User: How does a nanobody grip a surface that is mostly acidic, yet also offers a small greasy patch with tyrosines and a few arginines? Positive side chains should suit the acids, but the patch wants apolar cover. The target is a CDI immunity protein domain-containing protein from Gammaproteobacteria, and I have a starting design. Residues are numbered sequentially along each chain.
Target sequence: MNERLFEDIDCKNDPLWIAKEFFNSINGPLFIRSITYLVNGIGYGDEYFSCDFPDELDEDEEYFDGVKFRYHDDELVMSKNNFREYIVKACEKFKDLNPDRVREIDKILSDL
Starting nanobody: QVQLQESGGGLVQPGGSLTLSCAASGYTRNLKYMGWFRQAPGKENEGVAAIRRSRGLTTYADSVKGRFTISRDNAKDTVYLRMNSLKPEDTAIYYCASLYGPSLDAEDAVYWGQGTQVTVSS

This is the structural model for those sequences.
């Protein structure tokens, strides 16, 4: 069982809890691929969790300014600055848990 | 949950054409990517084409570029694979899949259809 990227999430009092759960949801074999998509502004996810960008909206979808995270039935729109901050936090924790993947992560972060 | 149903497979001569359809049903609102994979006898599953549900981003395997076209009709929750200039090596079971991202890697697949047989022979 993998340790979580973000621990002790307070879904009642933490306004960013949805984003933390999203990053915990991608913590696994596909983490590096998913982060690569996200840093390039390419949405990633499924019916249970997702990260989406305004450039991907269809004409009839509601606009949002920032980065939208979804976890089950809950949504959060995060600023681009906060998004960059939490990508880095998730990646730093991932490197701690996966020391053999540090070079790959550092390459991705160099493009952020 | 999401169900995927392929149709349109069949027998065709080399140089012929087929169009495959994949209808999605169930909780389809949040599907971001859909794609086609194929498995020939004795071979591993390979990605053929993928499409982003919104804003038309498409990806193709090198072996089908210029011959196959993936498209979508979001009103029907349906994705199509138009296959032209078919070759015997295109013979396979074709599977529709929903995907986490715009990848031709089967590890990105979330839901799979049952498959539809395409046979290209003289």
């Amino acid at each position: 069982m993998n340790e979580r990227l973000f621990e002790d999430i307070d879904c009642k009092n933490d306004p960013l809890w949805i984003a933390k759960e999203f990053f915990n949801s991608i913590n696994g074999p596909l983490f590096i691929r998913s982060i690569t998509y996200l840093v390039n502004g390419i949405g990633y996810g499924d019916e249970y969790f997702s990260c989406d960008f305004p450039d991907e909206l269809d004409e009839d979808e509601e606009y949002f300014d920032g980065v939208k995270f979804r976890y089950h039935d809950d949504e959060l729109v995060m600023s681009k600055n906060n998004f960059r901050e939490y990508i880095v936090k998730a990646c730093e924790k991932f490197k701690d848990l996966n020391p053999d993947r540090v070079r790959e992560i550092d390459k991705i972060l160099s493009d952020l | 949950q999401v169900q995927l149903q392929e149709s349109g497979g069949g027998l065709v001569q080399p140089g012929g054409s087929l169009t495959l359809s994949c209808a999605a049903s169930g909780y389809t609102r949040n599907l971001k990517y859909m794609g086609w994979f194929r498995q020939a006898p004795g071979k591993e599953n390979e990605g053929v084409a993928a499409i982003r549900r919104s804003r038309g981003l498409t990806t193709y395997a090198d072996s089908v570029k210029g011959r196959f076209t993936i498209s979508r009709d979001n009103a029907k929750d349906t994705v199509y694979l138009r296959m032209n200039s078919l070759k015997p090596e295109d013979t396979a079971i074709y599977y529709c899949a929903s995907l986490y991202g715009p990848s031709l890697d089967a590890e990105d697949a979330v839901y799979w259809g049952q498959g539809t047989q395409v046979t290209v022979s003289s």
What holds the two together?

Model: In the modelled complex, all three CDRs contribute. In CDR1, the binder's K32 pairs with the target's D52, and Y33 hydrogen-bonds to the backbone of G43. In CDR2, R52 forms a salt bridge with the target's E56. In CDR3, Y100 covers the target's Y44, P102 lies against Y37 and I42, and D105 and D108 both pair with R33. Everything here, contacts and outcomes alike, is a structure prediction model's opinion of the interface, not a lab measurement.

User: Take G101P with D108N, both in CDR3. Choose one label: beneficial, detrimental, or neutral.

Model: Detrimental, and predicted to be so by a wide margin; the template stays. G101 only grazes the target's Y37 and Y44, while D108 forms a salt bridge with R33. The model can't place either replacement reliably, so the contacts don't say which mutation hurts. Proline's rigidity may disturb the loop, but that is only an inference.

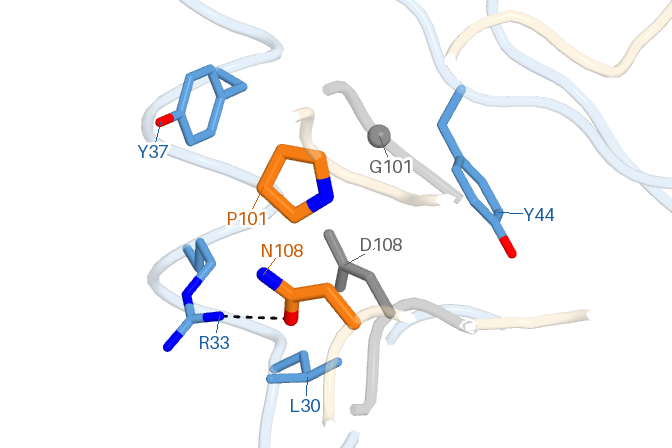
G101P and D108N near the target's L30, R33, Y37 and Y44; old side chains are gray, new ones orange and target residues blue. Dashes in these pictures mark polar contacts in a single prediction; a bond that most other predictions lack is treated as absent in the text.

User: Now K32N in CDR1 with S103V in CDR3. Does binding to the target drop?

Model: Yes, it is predicted to drop, so the template is unchanged. K32 lies along the target's G43, Y44 and G45 and forms a salt bridge with D52. N32 keeps only a hydrogen bond to D52. V103 rests on the target's Y37, which S103 hardly reaches, and Y33 gains a hydrogen bond to E56. Asparagine carries no charge to offer the acids, a likely part of the loss, though the two mutations are not separated.

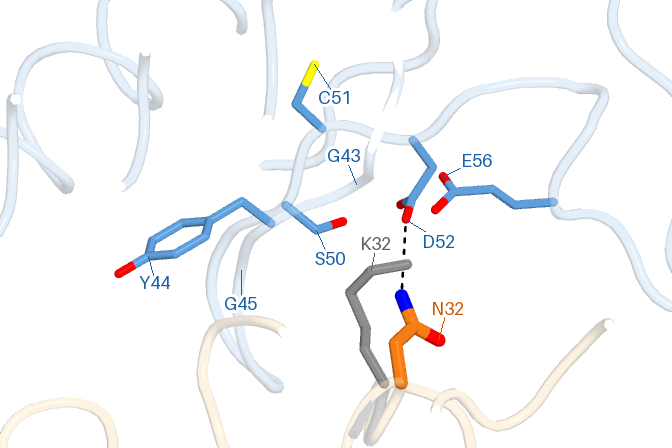
K32N beside the target's G43, Y44, G45, S50, C51, D52 and E56.

User: What if K32 keeps its charge? Quick sanity check on K32R with N30F, both in CDR1: gain, loss, or wash?

Model: A wash, by prediction, and the template stays. F30 touches the target's E47 and R70, just as N30 does. R32 gives up G43, Y44 and G45 but forms salt bridges with D52 and E61. Keeping a positive charge among acids may be what holds this design level.

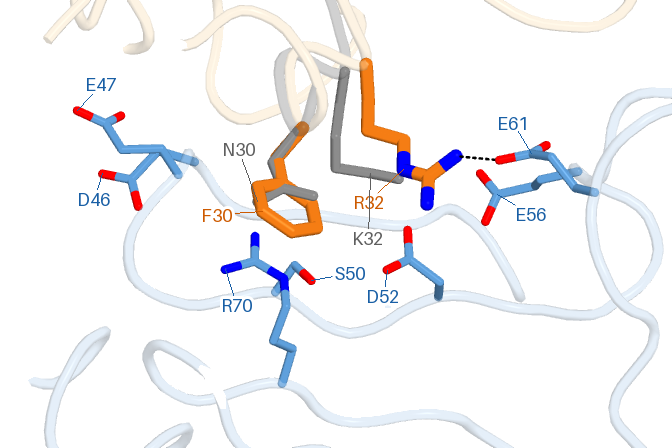
N30F and K32R with the target's D46, E47, S50, D52, E56, E61 and R70.

User: Back to CDR3, with G101F and V110L. Beneficial, detrimental, or neutral?

Model: Beneficial, the model predicts, and this design becomes the template. Where G101 grazes the target's Y37 and Y44, F101 spreads over S34, Y37, L38, G43 and Y44. L110 settles against D46, which V110 hardly meets. K32 also gains a salt bridge with E56, while Y100 loses its contact with L30. An apolar ring suits a greasy patch, a plausible reason, but V110L could share the credit.

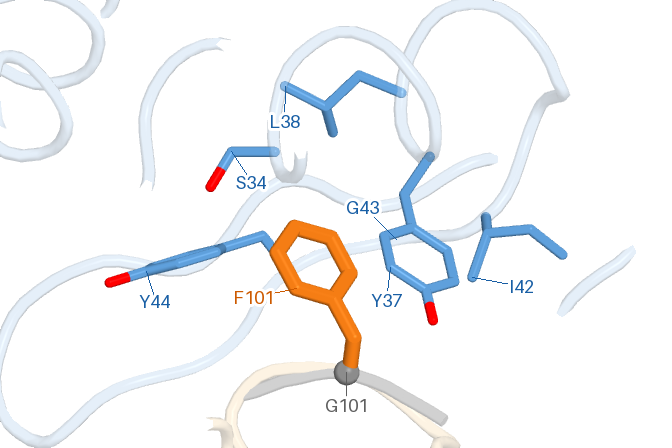
G101F over the target's S34, Y37, L38, I42, G43 and Y44.

User: On that template, try Y33H in CDR1 and S103E in CDR3. Does binding drop?

Model: Yes, and the predicted drop is large; the template stands. Y33 hydrogen-bonds to the backbone of the target's G43, lies against that residue, and hydrogen-bonds to E56. H33 keeps only the first of these. E103 stays against Y37 and adds a hydrogen bond to it. Nearby, K32 loses its salt bridge with E56. The lost contacts around Y33 may matter, but the pair leaves the cause open.

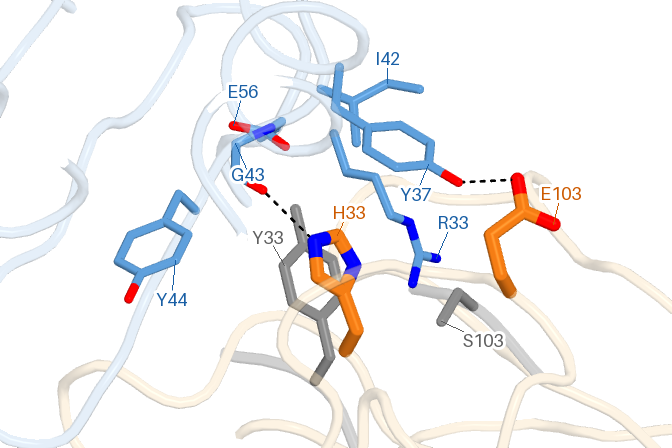
Y33H and S103E with the target's R33, Y37, I42, G43, Y44 and E56.

User: Next is Y100S alone, in CDR3, trading a big aromatic for a tiny polar side chain. Gain, loss, or wash?

Model: A predicted gain, so S100 joins the template. Y100 covers the target's Y44 and D46, and its backbone hydrogen-bonds with the backbone of G45. S100 keeps that backbone bond and still touches Y44, but leaves D46. The contacts shrink, so they don't explain the improvement; at most, they suggest the backbone does the essential work here.

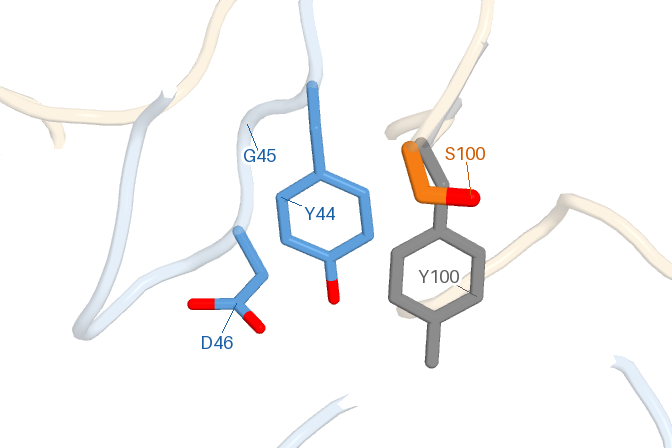
Y100S beside the target's Y44, G45 and D46.

User: Now R52E in CDR2 with F101V in CDR3. Which label fits: beneficial, detrimental, or neutral?

Model: Detrimental, with a large predicted loss, and the template stays. R52 forms a salt bridge with the target's E56; E52 puts a negative charge near that same acid. F101 covers five target residues, whereas V101 reaches only Y37. Repulsion between like charges is a reasonable suspect, but the smaller side chain at 101 may contribute too.

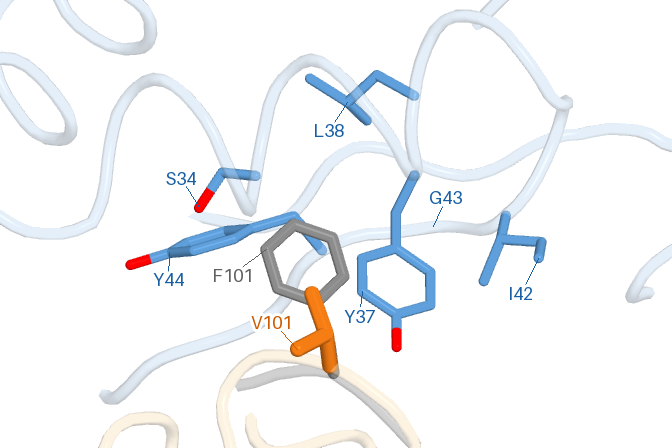
F101V near the target's S34, Y37, L38, I42, G43 and Y44.

User: What about larger aromatics, S100F and F101W, side by side in CDR3? Does binding to the target drop?

Model: No, it is predicted to hold steady, and the template is kept. F100 touches the target's Y44 and D46 and preserves the backbone bond with G45. W101 covers the same residues as F101: S34, Y37, L38, G43 and Y44. Y33 loses its hydrogen bond to E56. One aromatic replacing another at 101 may explain why little changes.

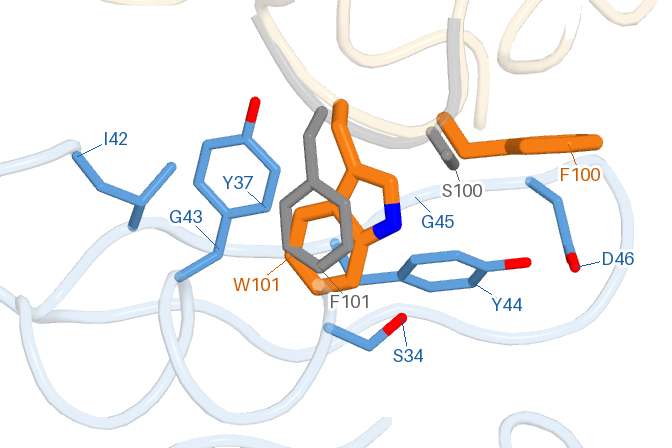
S100F and F101W with the target's S34, Y37, I42, G43, Y44, G45 and D46.

User: N30F returns, this time with L57V in CDR2 instead of K32R. Gain, loss, or wash?

Model: A gain, by prediction, and both mutations enter the template. In the current template, N30 hydrogen-bonds to the backbone of the target's Y48 and touches Y48 and F49. F30 lies against D46 and E47 instead. Position 57 has no steady target contact before or after. The contacts don't make the reason plain, and the pair can't assign credit.

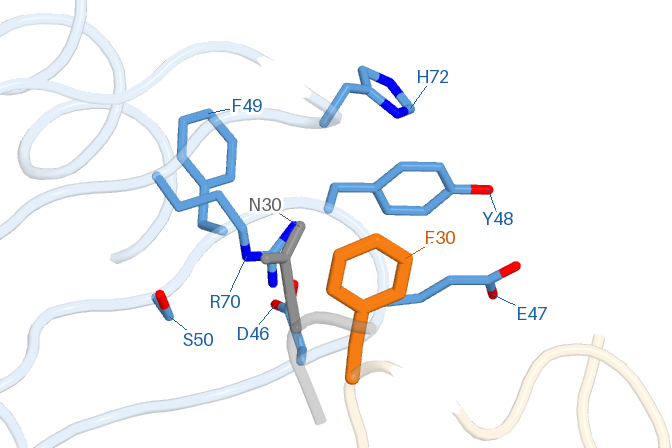
N30F with the target's D46, E47, Y48, F49, S50, R70 and H72.

User: S103V by itself, then. Beneficial, detrimental, or neutral?

Model: Neutral, the model predicts, so the template keeps S103. That serine only brushes the target's Y37, while V103 rests firmly on it. S54 also picks up a hydrogen bond to E61. The extra apolar contact seems to add little.

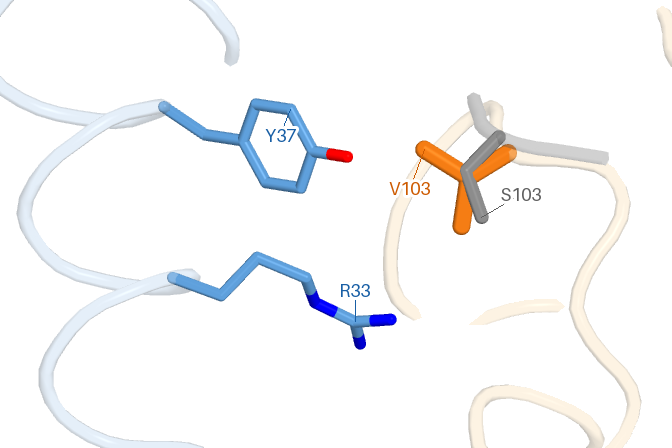
S103V beside the target's R33 and Y37.

User: Could more positive charge help in CDR3? Take F101R with P102T. Does binding drop?

Model: Yes, a drop is predicted, and the template stays. F101 covers the greasy patch; R101 still touches the target's Y37, I42 and Y44 but brings its charge close to R33. P102 sits on I42, which T102 only skims. R52 gains salt bridges with D52 and E61, yet K32 loses G43 and Y44. Like charges near R33 may hurt, though P102T is not ruled out.

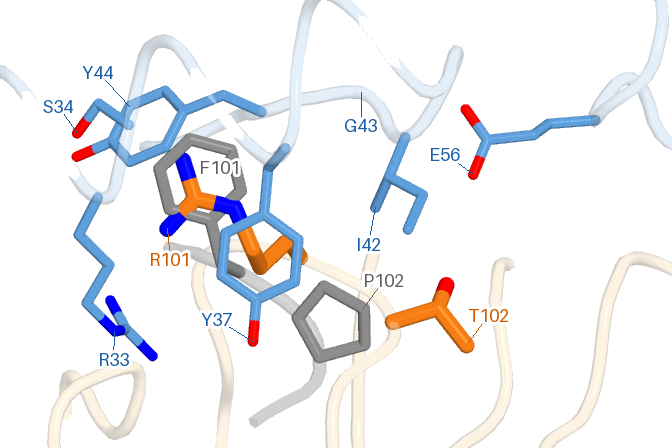
F101R and P102T around the target's R33, S34, Y37, I42, G43, Y44 and E56.

User: Then test the acids facing R33: D105S and D108S, both in CDR3. Gain, loss, or wash?

Model: A predicted wash, with no change to the template. D105 and D108 each form a salt bridge with the target's R33. S105 scarcely meets it, and S108 keeps a hydrogen bond. S54 switches its hydrogen bond from the backbone of E56 to E61. These salt bridges look dispensable, perhaps because acids in the binder gain little against so acidic a target.

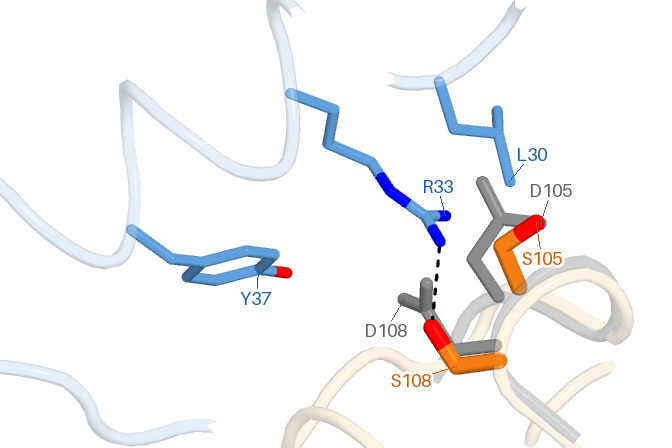
D105S and D108S near the target's L30, R33 and Y37.

User: In CDR2, S54T is a small change. Which label?

Model: Neutral, as predicted, and S54 remains in the template. Both side chains hydrogen-bond to the backbone of the target's E56, and T54 also touches D58. Both carry a hydroxyl, which probably explains the similar result.

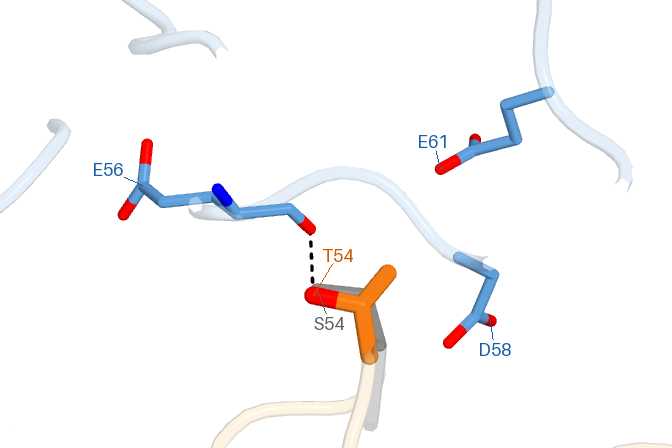
S54T with the target's E56, D58 and E61.

User: Now K32R in CDR1 with F101W in CDR3. Does binding to the target drop?

Model: Yes, it is predicted to drop, and the template holds. K32 lies along the target's G43, Y44 and G45 and pairs with D52 and E56. R32 keeps D52 and hydrogen-bonds to S50, but loses the rest and comes near the positive R70. W101 covers the same residues as F101. The contacts point towards R32, with charge repulsion a possible reason, but don't prove it.

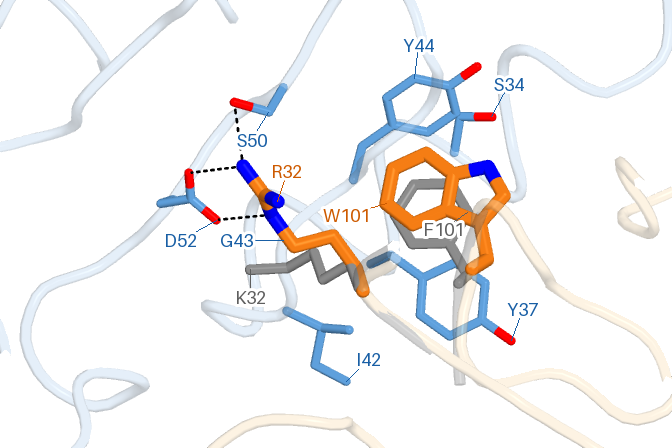
K32R and F101W with the target's S34, Y37, I42, G43, Y44, S50 and D52.

User: S54P in CDR2 with L99F in CDR3: gain, loss, or wash?

Model: A loss, and a large one by prediction; the template stays. S54 hydrogen-bonds to the backbone of the target's E56. P54 has no hydroxyl to do so and rests on D58 instead. R55 also loses its hydrogen bonds to L57 and D58. Position 99 only skims G45 either way. The missing hydroxyl is a plausible factor, though L99F might also disturb the fold.

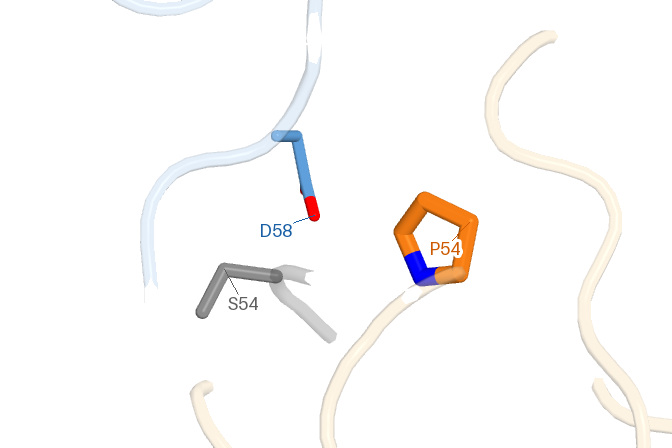
S54P near the target's D58, with the old binder laid onto the new pose.

User: Next, R55W in CDR2 with S100I in CDR3. Beneficial, detrimental, or neutral?

Model: Detrimental, again by a wide predicted margin, so the template is unchanged. R55 hydrogen-bonds to the backbone of the target's L57, touches L57 and D58, and uses its own backbone to hydrogen-bond to D58. W55 only touches D58. I100 retains S100's contacts with Y44 and G45. Tryptophan lacks arginine's charge, which may matter beside acids, but S100I can't be cleared.

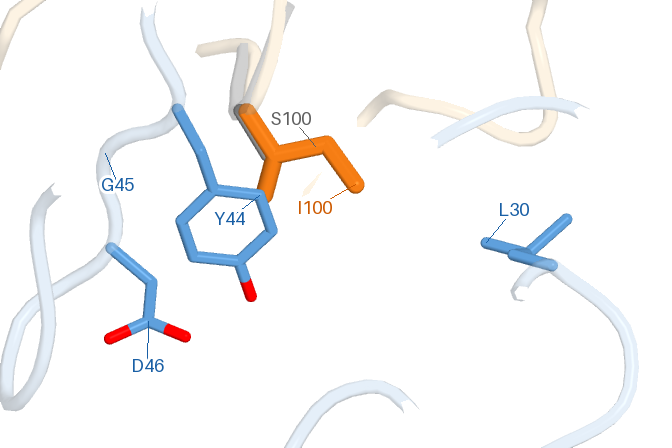
S100I beside the target's L30, Y44, G45 and D46.

User: S103P alone. Does binding drop?

Model: Yes, sharply, the model predicts, and S103 stays in the template. P103 actually sits more closely on the target's Y37 than S103 does, while D105 loses some contact with R33. Those contacts don't account for so large a drop. Proline's rigidity may upset the loop.

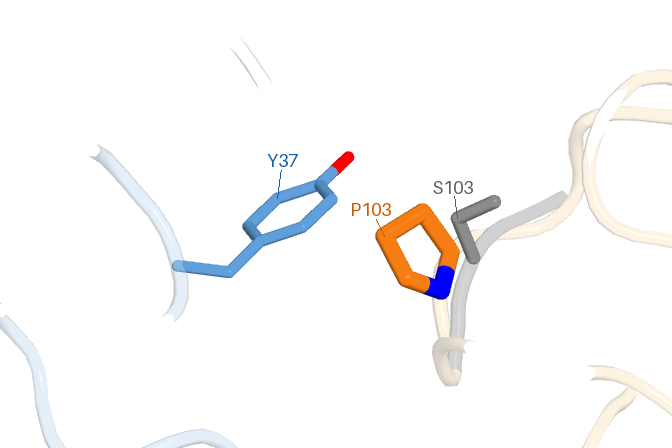
S103P beside the target's Y37.

User: And D105Q with L110H, both in CDR3: gain, loss, or wash?

Model: A wash, by prediction, leaving the template as it is. Q105 still touches the target's R33 but loses the salt bridge. H110 stays against D46, as L110 does. S54 again swaps the backbone of E56 for E61. Retained contact at both positions may be enough.

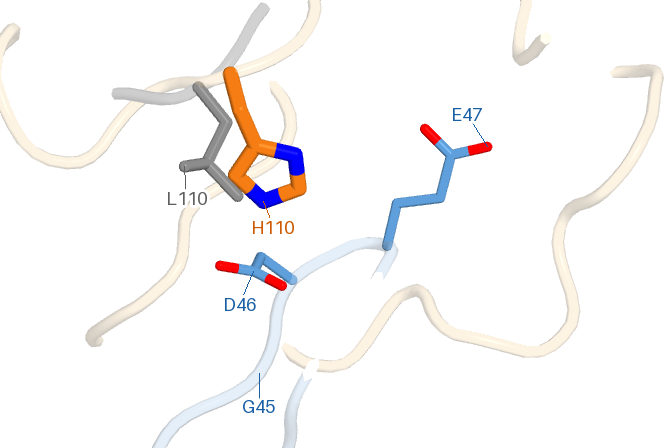
L110H with the target's G45, D46 and E47.

User: Which design is best overall, and what does this target want from a binder?

Model: The best is the template carrying N30F, L57V, Y100S, G101F and V110L, predicted to be far better than the start.
Best design: QVQLQESGGGLVQPGGSLTLSCAASGYTRFLKYMGWFRQAPGKENEGVAAIRRSRGVTTYADSVKGRFTISRDNAKDTVYLRMNSLKPEDTAIYYCASLSFPSLDAEDALYWGQGTQVTVSS

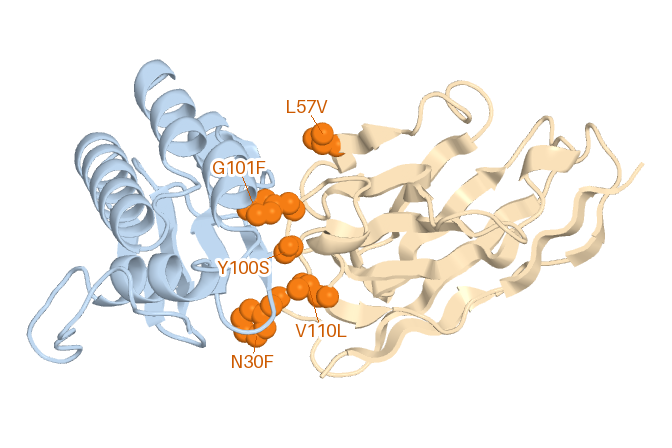
The whole complex, with the target pale blue, the binder pale orange and side chains that differ from the start as orange spheres.

The predictions favor positive charge against the acids: K32 facing D52 and E56, R52 facing E56, and R55 beside D58. Arginine at 32 gives mixed results, and an acid at 52 looks risky. At 101, they favor an aromatic over the patch around Y37 and Y44; valine and arginine there appear only in weaker designs, each alongside another mutation. Y33 seems worth keeping, although histidine was tried only with S103E.

Position 100 needs little side chain: serine beats tyrosine in the one isolated comparison. Position 54 suits a small hydroxyl residue, serine or threonine. Phenylalanine at 30 is level in one pair and better in another, so its own value stays uncertain. The salt bridges to R33 from 105 and 108 look optional. Proline is best avoided at 103, and is suspect at 101 and 54, where it was never tested alone. Whether any of these designs really binds remains unknown.